Side-chain replacements in a minibinder against an SRPBCC domain-containing protein

The target is an SRPBCC domain-containing protein from an Actinomycetes bacterium.

Target sequence: MPEQAVEREILLPAPADEVWAALTDDDRLAAWFGAEARLELRPGGRATFHWPDGTTRNATVEVVEVERLLILRWFPFADDARGGRRRQPATTLRFLLQATPQGTRLRVTESAPTAHEALQEDHPPALEAGQGPSHSSGDPRASAAV

Starting binder sequence: EERRREIAREILKAYIELLEGFVEPMEREAKRLLERGNTREAEELREEVKSYRELFKNTKLYLARIEAAQ

All structures here are computed, and the effect of each replacement is inferred from the predicted interface rather than measured.

1. On the binder's first helix, Ile11 rests on target Leu23, Trp32 and Leu106, and Leu18 on target strand residues including Val6 and Val108, while Arg3 and Leu19 only graze the surface. Is predicted binding improved by Arg3His + Ile11Arg + Leu18Lys + Leu19Tyr? It appears not; it worsens sharply, and the starting design remains the incumbent. The variant cannot be placed reliably on the target. Putting charges into two hydrophobic contacts is the likely cause, though no replacement is tested alone.

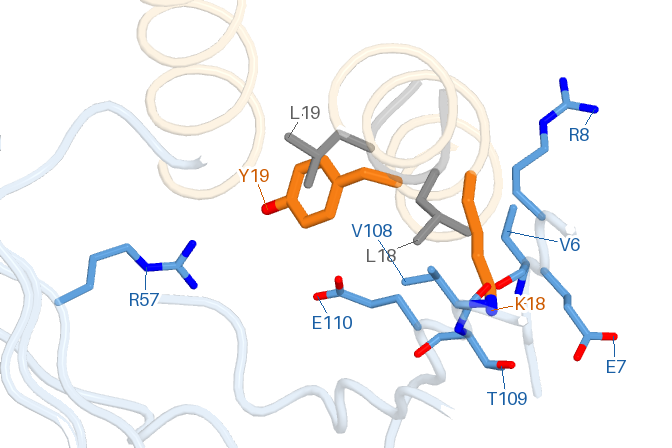
Leu18Lys + Leu19Tyr, laid onto the earlier pose near target Val6, Val108 and Glu110, with old side chains gray, new ones orange and target residues blue. Only one of the repeated predictions is pictured each time, with dashes for its possible hydrogen bonds; the text follows the consensus of the predictions, so the two can differ.

2. Binder Ile7 lies against target Ala14 and Glu18, which binder Arg3 just brushes. What is the predicted binding consequence of Arg3Met + Ile7Phe? Decline. Met3 grazes target Pro13, Phe7 meets target Leu12, and binder Ile11 loses target Leu23. The bulkier ring may keep this end of the helix from seating closely.

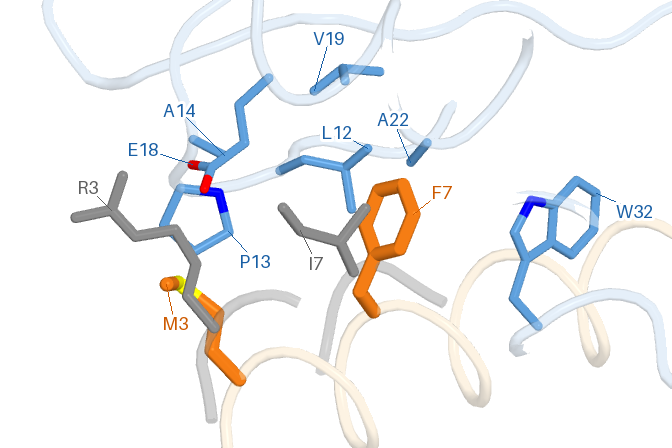
Arg3Met + Ile7Phe beside target Leu12, Pro13, Ala14 and Glu18.

3. Thr59, on the binder's second helix, lightly touches target Phe33. Is the binder predicted to bind better with Thr59Ala? Yes, better, and Ala59 joins the incumbent. Alanine makes no lasting contact itself, but binder Ser51 gains hydrogen bonds to target Arg57 and binder Tyr52 bonds to target Thr91, while binder Tyr15 loses target Leu93. A smaller side chain perhaps lets the second helix settle more favorably.

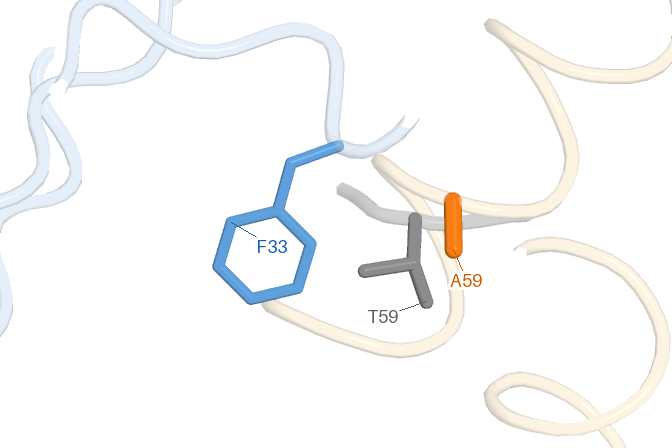
Thr59Ala beside target Phe33.

4. Binder Leu18 covers target Val6 and Val108; on the second helix, Glu48 meets target Pro89, Leu55 target Trp51 and Arg57, and Tyr62 target Ala31 through Gly34. Does Leu18Asp + Glu48Met + Leu55Tyr + Tyr62Asn improve modelled binding? It appears not; binding worsens. In a shifted pose, Met48 keeps target Pro89, Tyr55 hydrogen-bonds to target Arg57 and Gln88, and Asn62 to the target backbone. Asp18 is the chief suspect among the four, since it gives up hydrophobic packing and brings a negative charge near target Glu110.

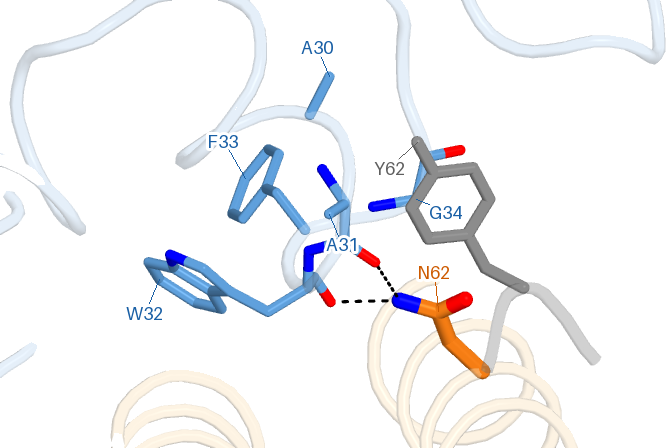
Tyr62Asn beside target Ala31, Trp32, Phe33 and Gly34.

5. Ser51, on the binder's second helix, hydrogen-bonds to target Arg57. What verdict describes the computed effect of Ser51Glu on binding? Decline. Glu51 forms a salt bridge with target Arg86 instead, binder Glu54 and Leu55 lose target Arg57, and binder Asn58 loses target Trp51. The new ion pair seemingly fails to repay the disruption along the helix.

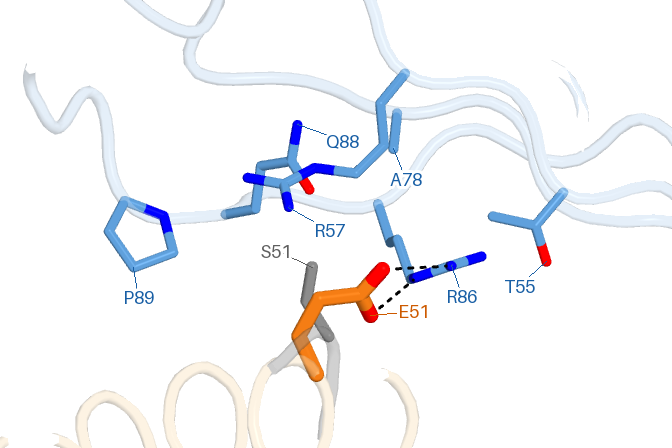
Ser51Glu near target Arg57, Arg86 and Gln88.

6. Pro25, in the binder's first helix, touches target Gln4. Is the binder expected to bind better with Pro25Met? Yes, better, so Met25 is carried forward. The pose shifts, and methionine lies along target Glu3 through Val6. Binder Arg28 gains a salt bridge to target Glu3, although some other contacts with the target's N-terminus lapse. The longer side chain probably covers this stretch better, and removing proline may also regularize the helix.

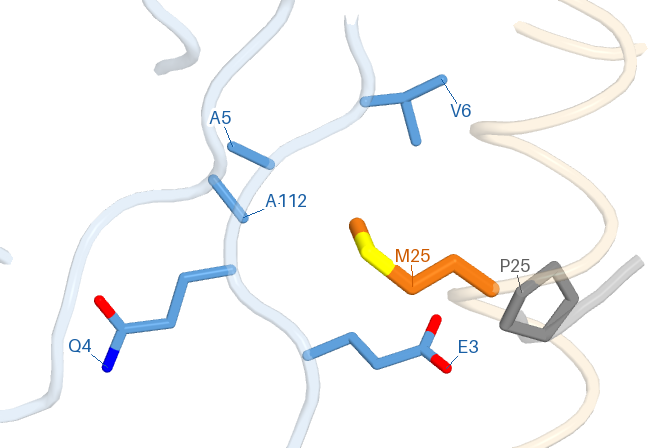
Pro25Met alongside target Glu3, Gln4, Ala5 and Val6.

7. On the binder's first helix, Leu12 leans on target Trp32, and Phe22 sits among target Val6, Thr91, Glu110 and Ala112. Is this binder improved by Leu12Ile + Phe22Arg? It appears not; predicted binding is far worse. Ile12 keeps its tryptophan contact. Arg22 still touches target Val6, but exchanges its other packing for hydrogen bonds to the target backbone, and binder Arg28 loses its salt bridge. Replacing a well-seated ring with a charge is the likelier culprit.

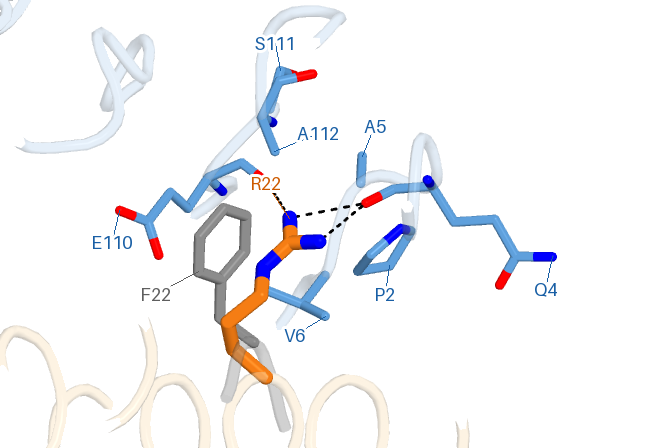
Phe22Arg among target Gln4, Val6, Glu110 and Ala112.

8. Also on the binder's first helix, Gly21 skims target Val6 and Arg8, and Arg32 skims target Pro2. What does Gly21Tyr + Arg32Leu bring to predicted binding? Decline. Tyr21 rests on target Val6 and Leu32 finds no stable partner, while binder Leu18 loses target Glu7 and binder Arg28 its bridge to target Glu3. A large ring in place of glycine may crowd the helix against the target strand.

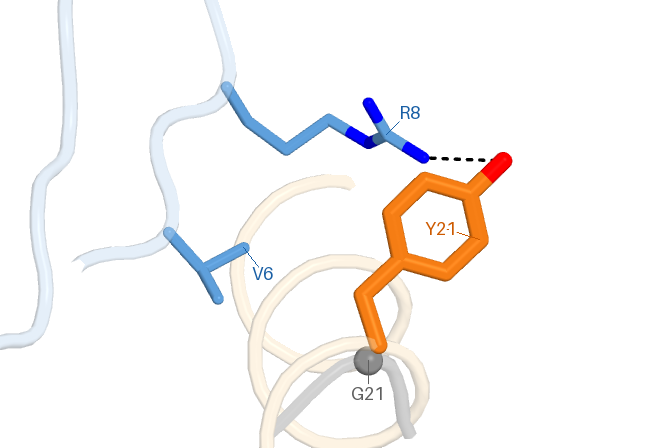
Gly21Tyr beside target Val6 and Arg8.

9. Binder Met26 contacts target Pro89, and Glu29, a turn further along the first helix, just reaches target Pro2. Is the binder predicted to bind better with Met26Leu + Glu29Asn? Yes, better, and both enter the incumbent. Leu26 has no persistent target contact, Asn29 only brushes target Gln4, Leu119 and Gln120, and binder Glu48 loses target Arg87. These contacts do not explain the gain.

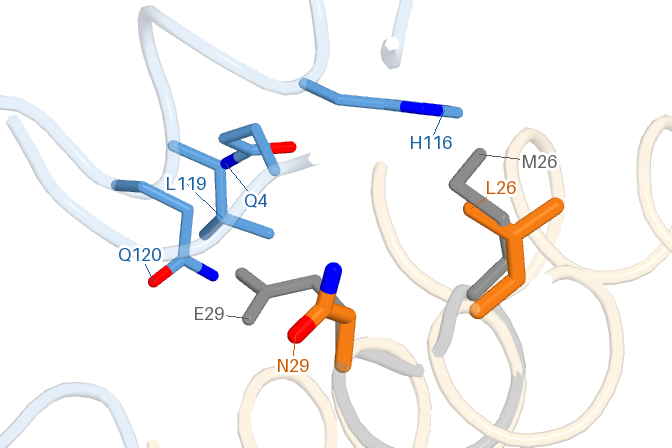
Met26Leu + Glu29Asn, with the old binder laid onto the new pose, near target Gln4, Leu119 and Gln120.

10. Glu10, on the binder's first helix, lies against target Leu12. Is modelled binding improved by Glu10Asp? It appears not; little changes, and the incumbent stands. Asp10 touches both target Ile10 and Leu12. The shorter side chain keeps the same charge, and probably offers too little nonpolar surface to profit from the added contact.

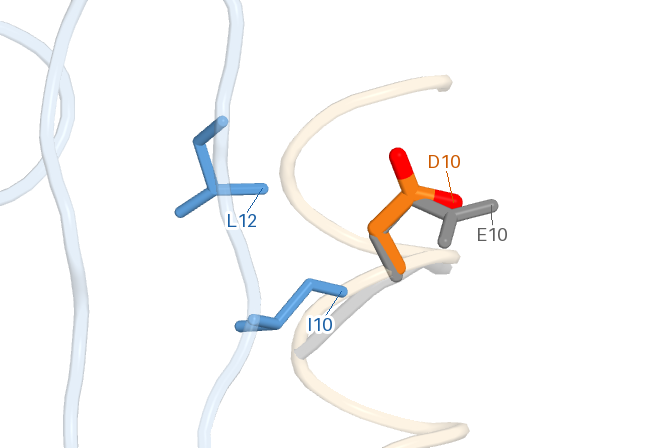
Glu10Asp beside target Ile10 and Leu12.

11. Binder Phe22 nestles among target Val6, Thr91 and Glu110 through Ala112, while binder Leu55 meets target Trp51 and Arg57. Which word sums up the predicted binding consequence of Phe22Gln + Leu55Val? Decline. Gln22 trades its packing for a hydrogen bond to the backbone of target Ser111, and Val55 keeps only target Arg57. As in round 7, a polar bond seems a poor substitute for the ring, though the valine may contribute.

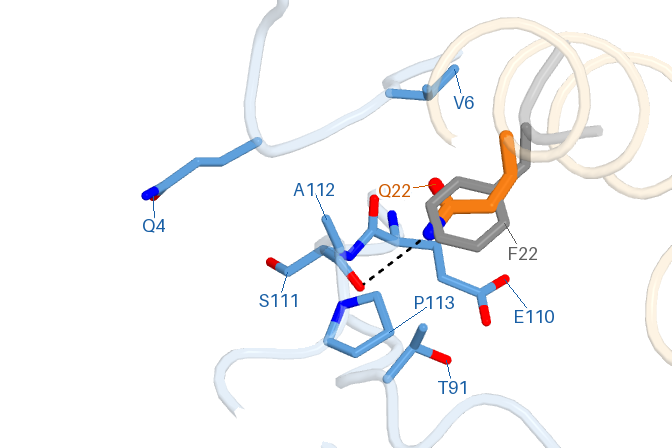
Phe22Gln among target Val6, Thr91, Glu110, Ser111 and Ala112.

12. Arg4, near the binder's N-terminus, lies against the similarly charged target Arg28. Is the binder expected to bind better with Arg4His? No, about the same, so Arg4 stays. His4 keeps the contact without the charge conflict, and gains elsewhere include a salt bridge from binder Arg3 to target Glu18. The repulsion may cost little to begin with, as water screens charges at a surface.

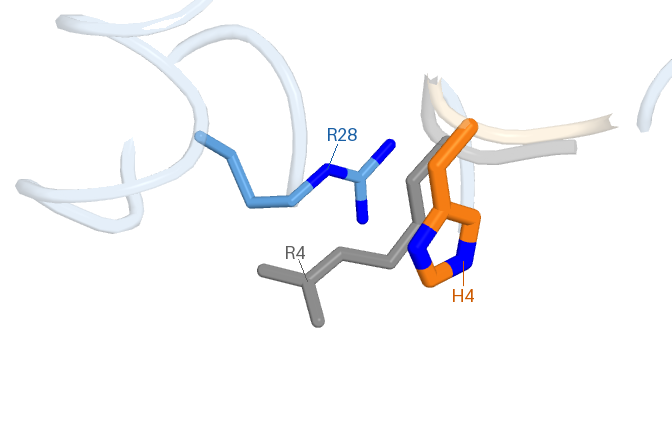
Arg4His beside target Arg28.

13. Glu44, on the binder's second helix, has no regular partner on the target. Does Glu44Gln improve computed binding? It appears not; it is essentially unchanged, and the replacement is dropped. Gln44 only grazes target Arg87, so the position is probably too peripheral to matter. New polar links from binder Arg3 and Asn29 to the target bring no evident benefit.

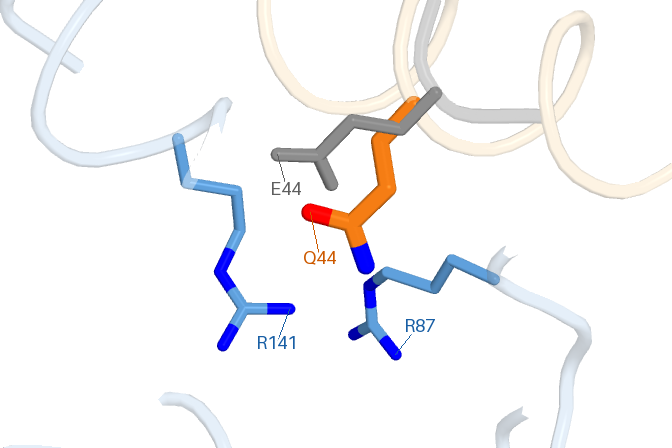
Glu44Gln near target Arg87 and Arg141.

14. Binder Glu10 touches target Leu12, and binder Ala14 target Ile10; on the second helix, Asn58 brushes target Asp53 and Tyr62 covers target Ala31 through Gly34. What is the predicted binding consequence of Glu10Asp + Ala14Leu + Asn58Lys + Tyr62Ser? Improvement, and all four are kept. In a shifted pose, Leu14 spans target Arg8, Glu9, Ile10, Leu106 and Val108. Lys58 lies on target Trp51 and Thr55 and forms a salt bridge with target Asp53. Ser62 hydrogen-bonds to the backbone of target Trp32, a residue binder Ile66 now touches, and Asp10 adds target Ile10. Fuller hydrophobic packing and the new charge pair are plausible causes, but only Glu10Asp has been tried alone, with no clear effect.

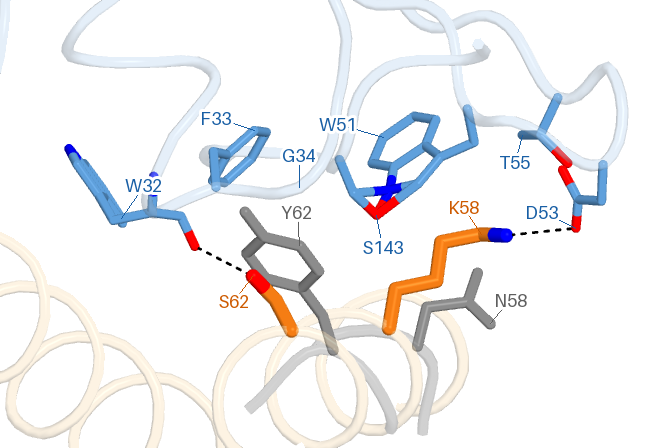
Asn58Lys + Tyr62Ser near target Trp32, Trp51, Asp53 and Thr55.

15. Binder Phe22 occupies its site by target Val6, Thr91 and Glu110, and binder Leu55 rests on target Trp51; binder Arg32 skims the target's N-terminus and Glu44 has no fixed partner. Is the binder predicted to bind better with Phe22Tyr + Arg32Ala + Glu44Arg + Leu55Asp? No, about the same, and the incumbent holds. Tyr22 retains much of the packing and hydrogen-bonds to the backbone of target Ala112, suggesting that either ring suits the site. Asp55 pairs with target Arg57, perhaps offsetting binder Ser51's lost bond to that residue. Ala32 and Arg44 make little or no contact.

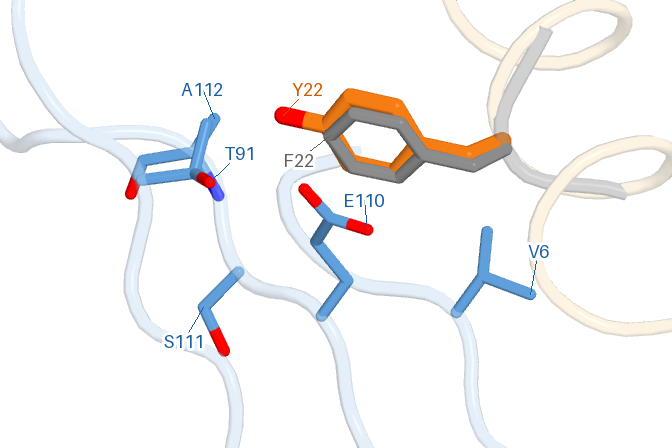
Phe22Tyr among target Val6, Thr91, Glu110 and Ala112.

16. On the binder's first helix, Glu17 grazes target Arg8 and Arg36 target Gln120; on its second, Glu41 and Leu45 lack consistent target contacts. Is modelled binding improved by Glu17Arg + Arg36Ala + Glu41Ala + Leu45Thr? It appears not; it stays level, and none is retained. The pose shifts and binder Asp10 loses target Ile10. Arg17 lies against target Arg8, where added packing may balance charge repulsion, and the other three new residues stay unengaged.

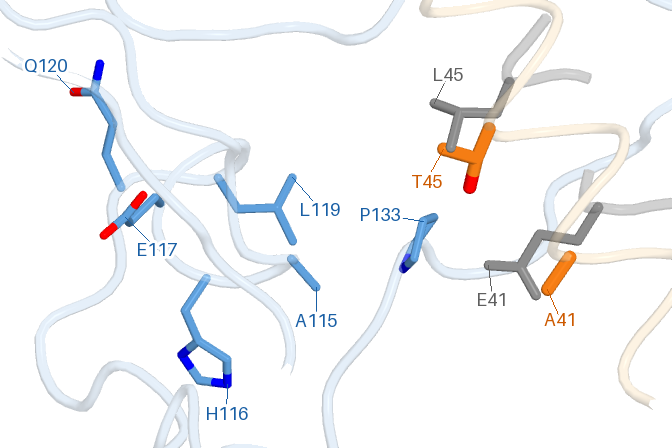
Glu41Ala + Leu45Thr with target His116, Glu117, Leu119 and Gln120.

17. Arg46, on the binder's second helix, makes no sustained contact with the target. What, is the expected effect of Arg46Ala on binding? None, so Arg46 remains. Alanine is equally unengaged, which probably explains the indifference. Contacts appearing elsewhere, such as binder Leu33 with target His116, bring no apparent advantage.

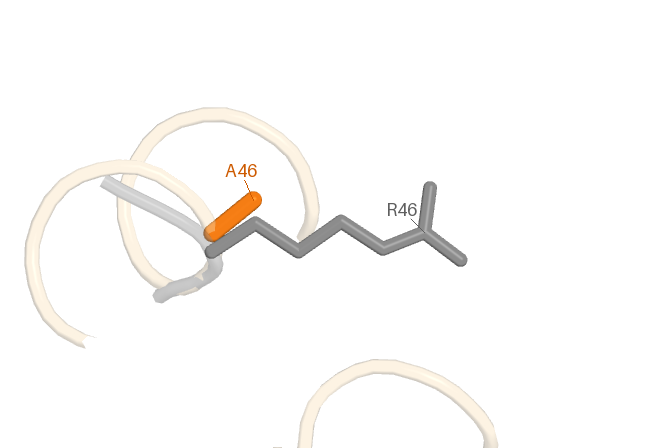
Arg46Ala, with no target residue near enough to be drawn.

18. Binder Met25 lies along target Glu3 through Val6, and binder Ser62 bonds to the backbone of target Trp32; Asn38 in the binder's loop and Leu45 in its second helix have no settled partners. Is the binder predicted to bind better with Met25Leu + Asn38Glu + Leu45Thr + Ser62Asn? No, about the same, and the incumbent is kept. In a shifted pose, Leu25 preserves most of methionine's contacts, while Glu38 and Thr45 remain free. Asn62 bonds to the backbone of target Ala31 and Trp32, but binder Ala8 and Ile66 lose that tryptophan, so gains and losses may cancel.

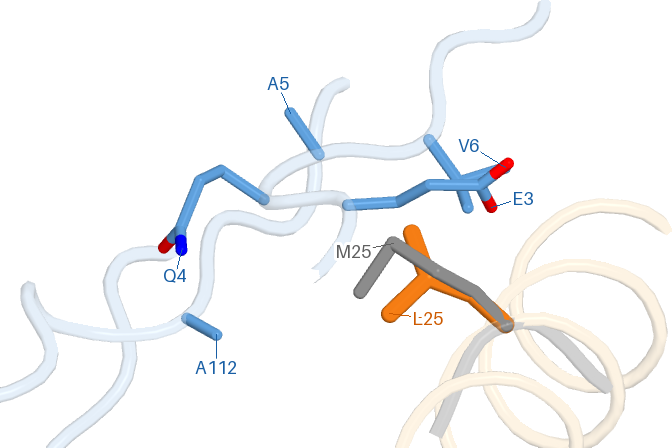
Met25Leu alongside target Glu3, Gln4, Ala5 and Val6.

The best design overall is the incumbent from round 14, predicted to bind far better than the start and modelled with a confident interface. It carries Glu10Asp + Ala14Leu + Pro25Met + Met26Leu + Glu29Asn + Asn58Lys + Thr59Ala + Tyr62Ser.

Final binder sequence: EERRREIARDILKLYIELLEGFVEMLERNAKRLLERGNTREAEELREEVKSYRELFKKAKLSLARIEAAQ

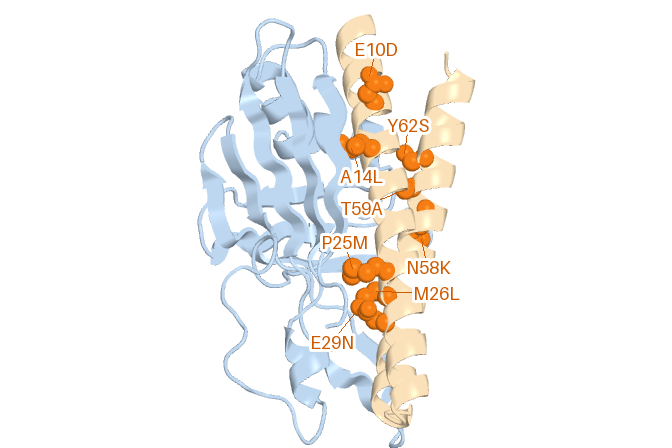
The whole final complex, with the target pale blue, the binder pale orange and side chains that differ from the start as orange spheres.

Against this target, the predictions favor a hydrophobic stripe along the binder's first helix. Binder Ile11, Leu12 and Tyr15 gather around target Trp32, while leucines at binder positions 14 and 18 cover the target strands bearing Val6, Ile10 and Val108. Binder position 22 does best with an aromatic ring, phenylalanine or tyrosine. Position 25 prefers methionine to proline against the target's N-terminal stretch, and leucine appears acceptable.

On the second helix, the predictions favor small residues at positions 51 and 59: serine to bond with target Arg57, and alanine near target Phe33. Lys58, paired with target Asp53, and Ser62, bonded to the target backbone, belong to a favorable combination whose parts are not separated. Peripheral binder positions such as 44 and 46 tolerate change without gain.

The predictions disfavor designs that put charges at binder positions 11 or 18, arginine or glutamine at 22, bulky rings at 7 or 21, or glutamate at 51, although only the last is tested alone. A new hydrogen bond or salt bridge generally does not improve modelled binding when it costs the first helix its hydrophobic packing.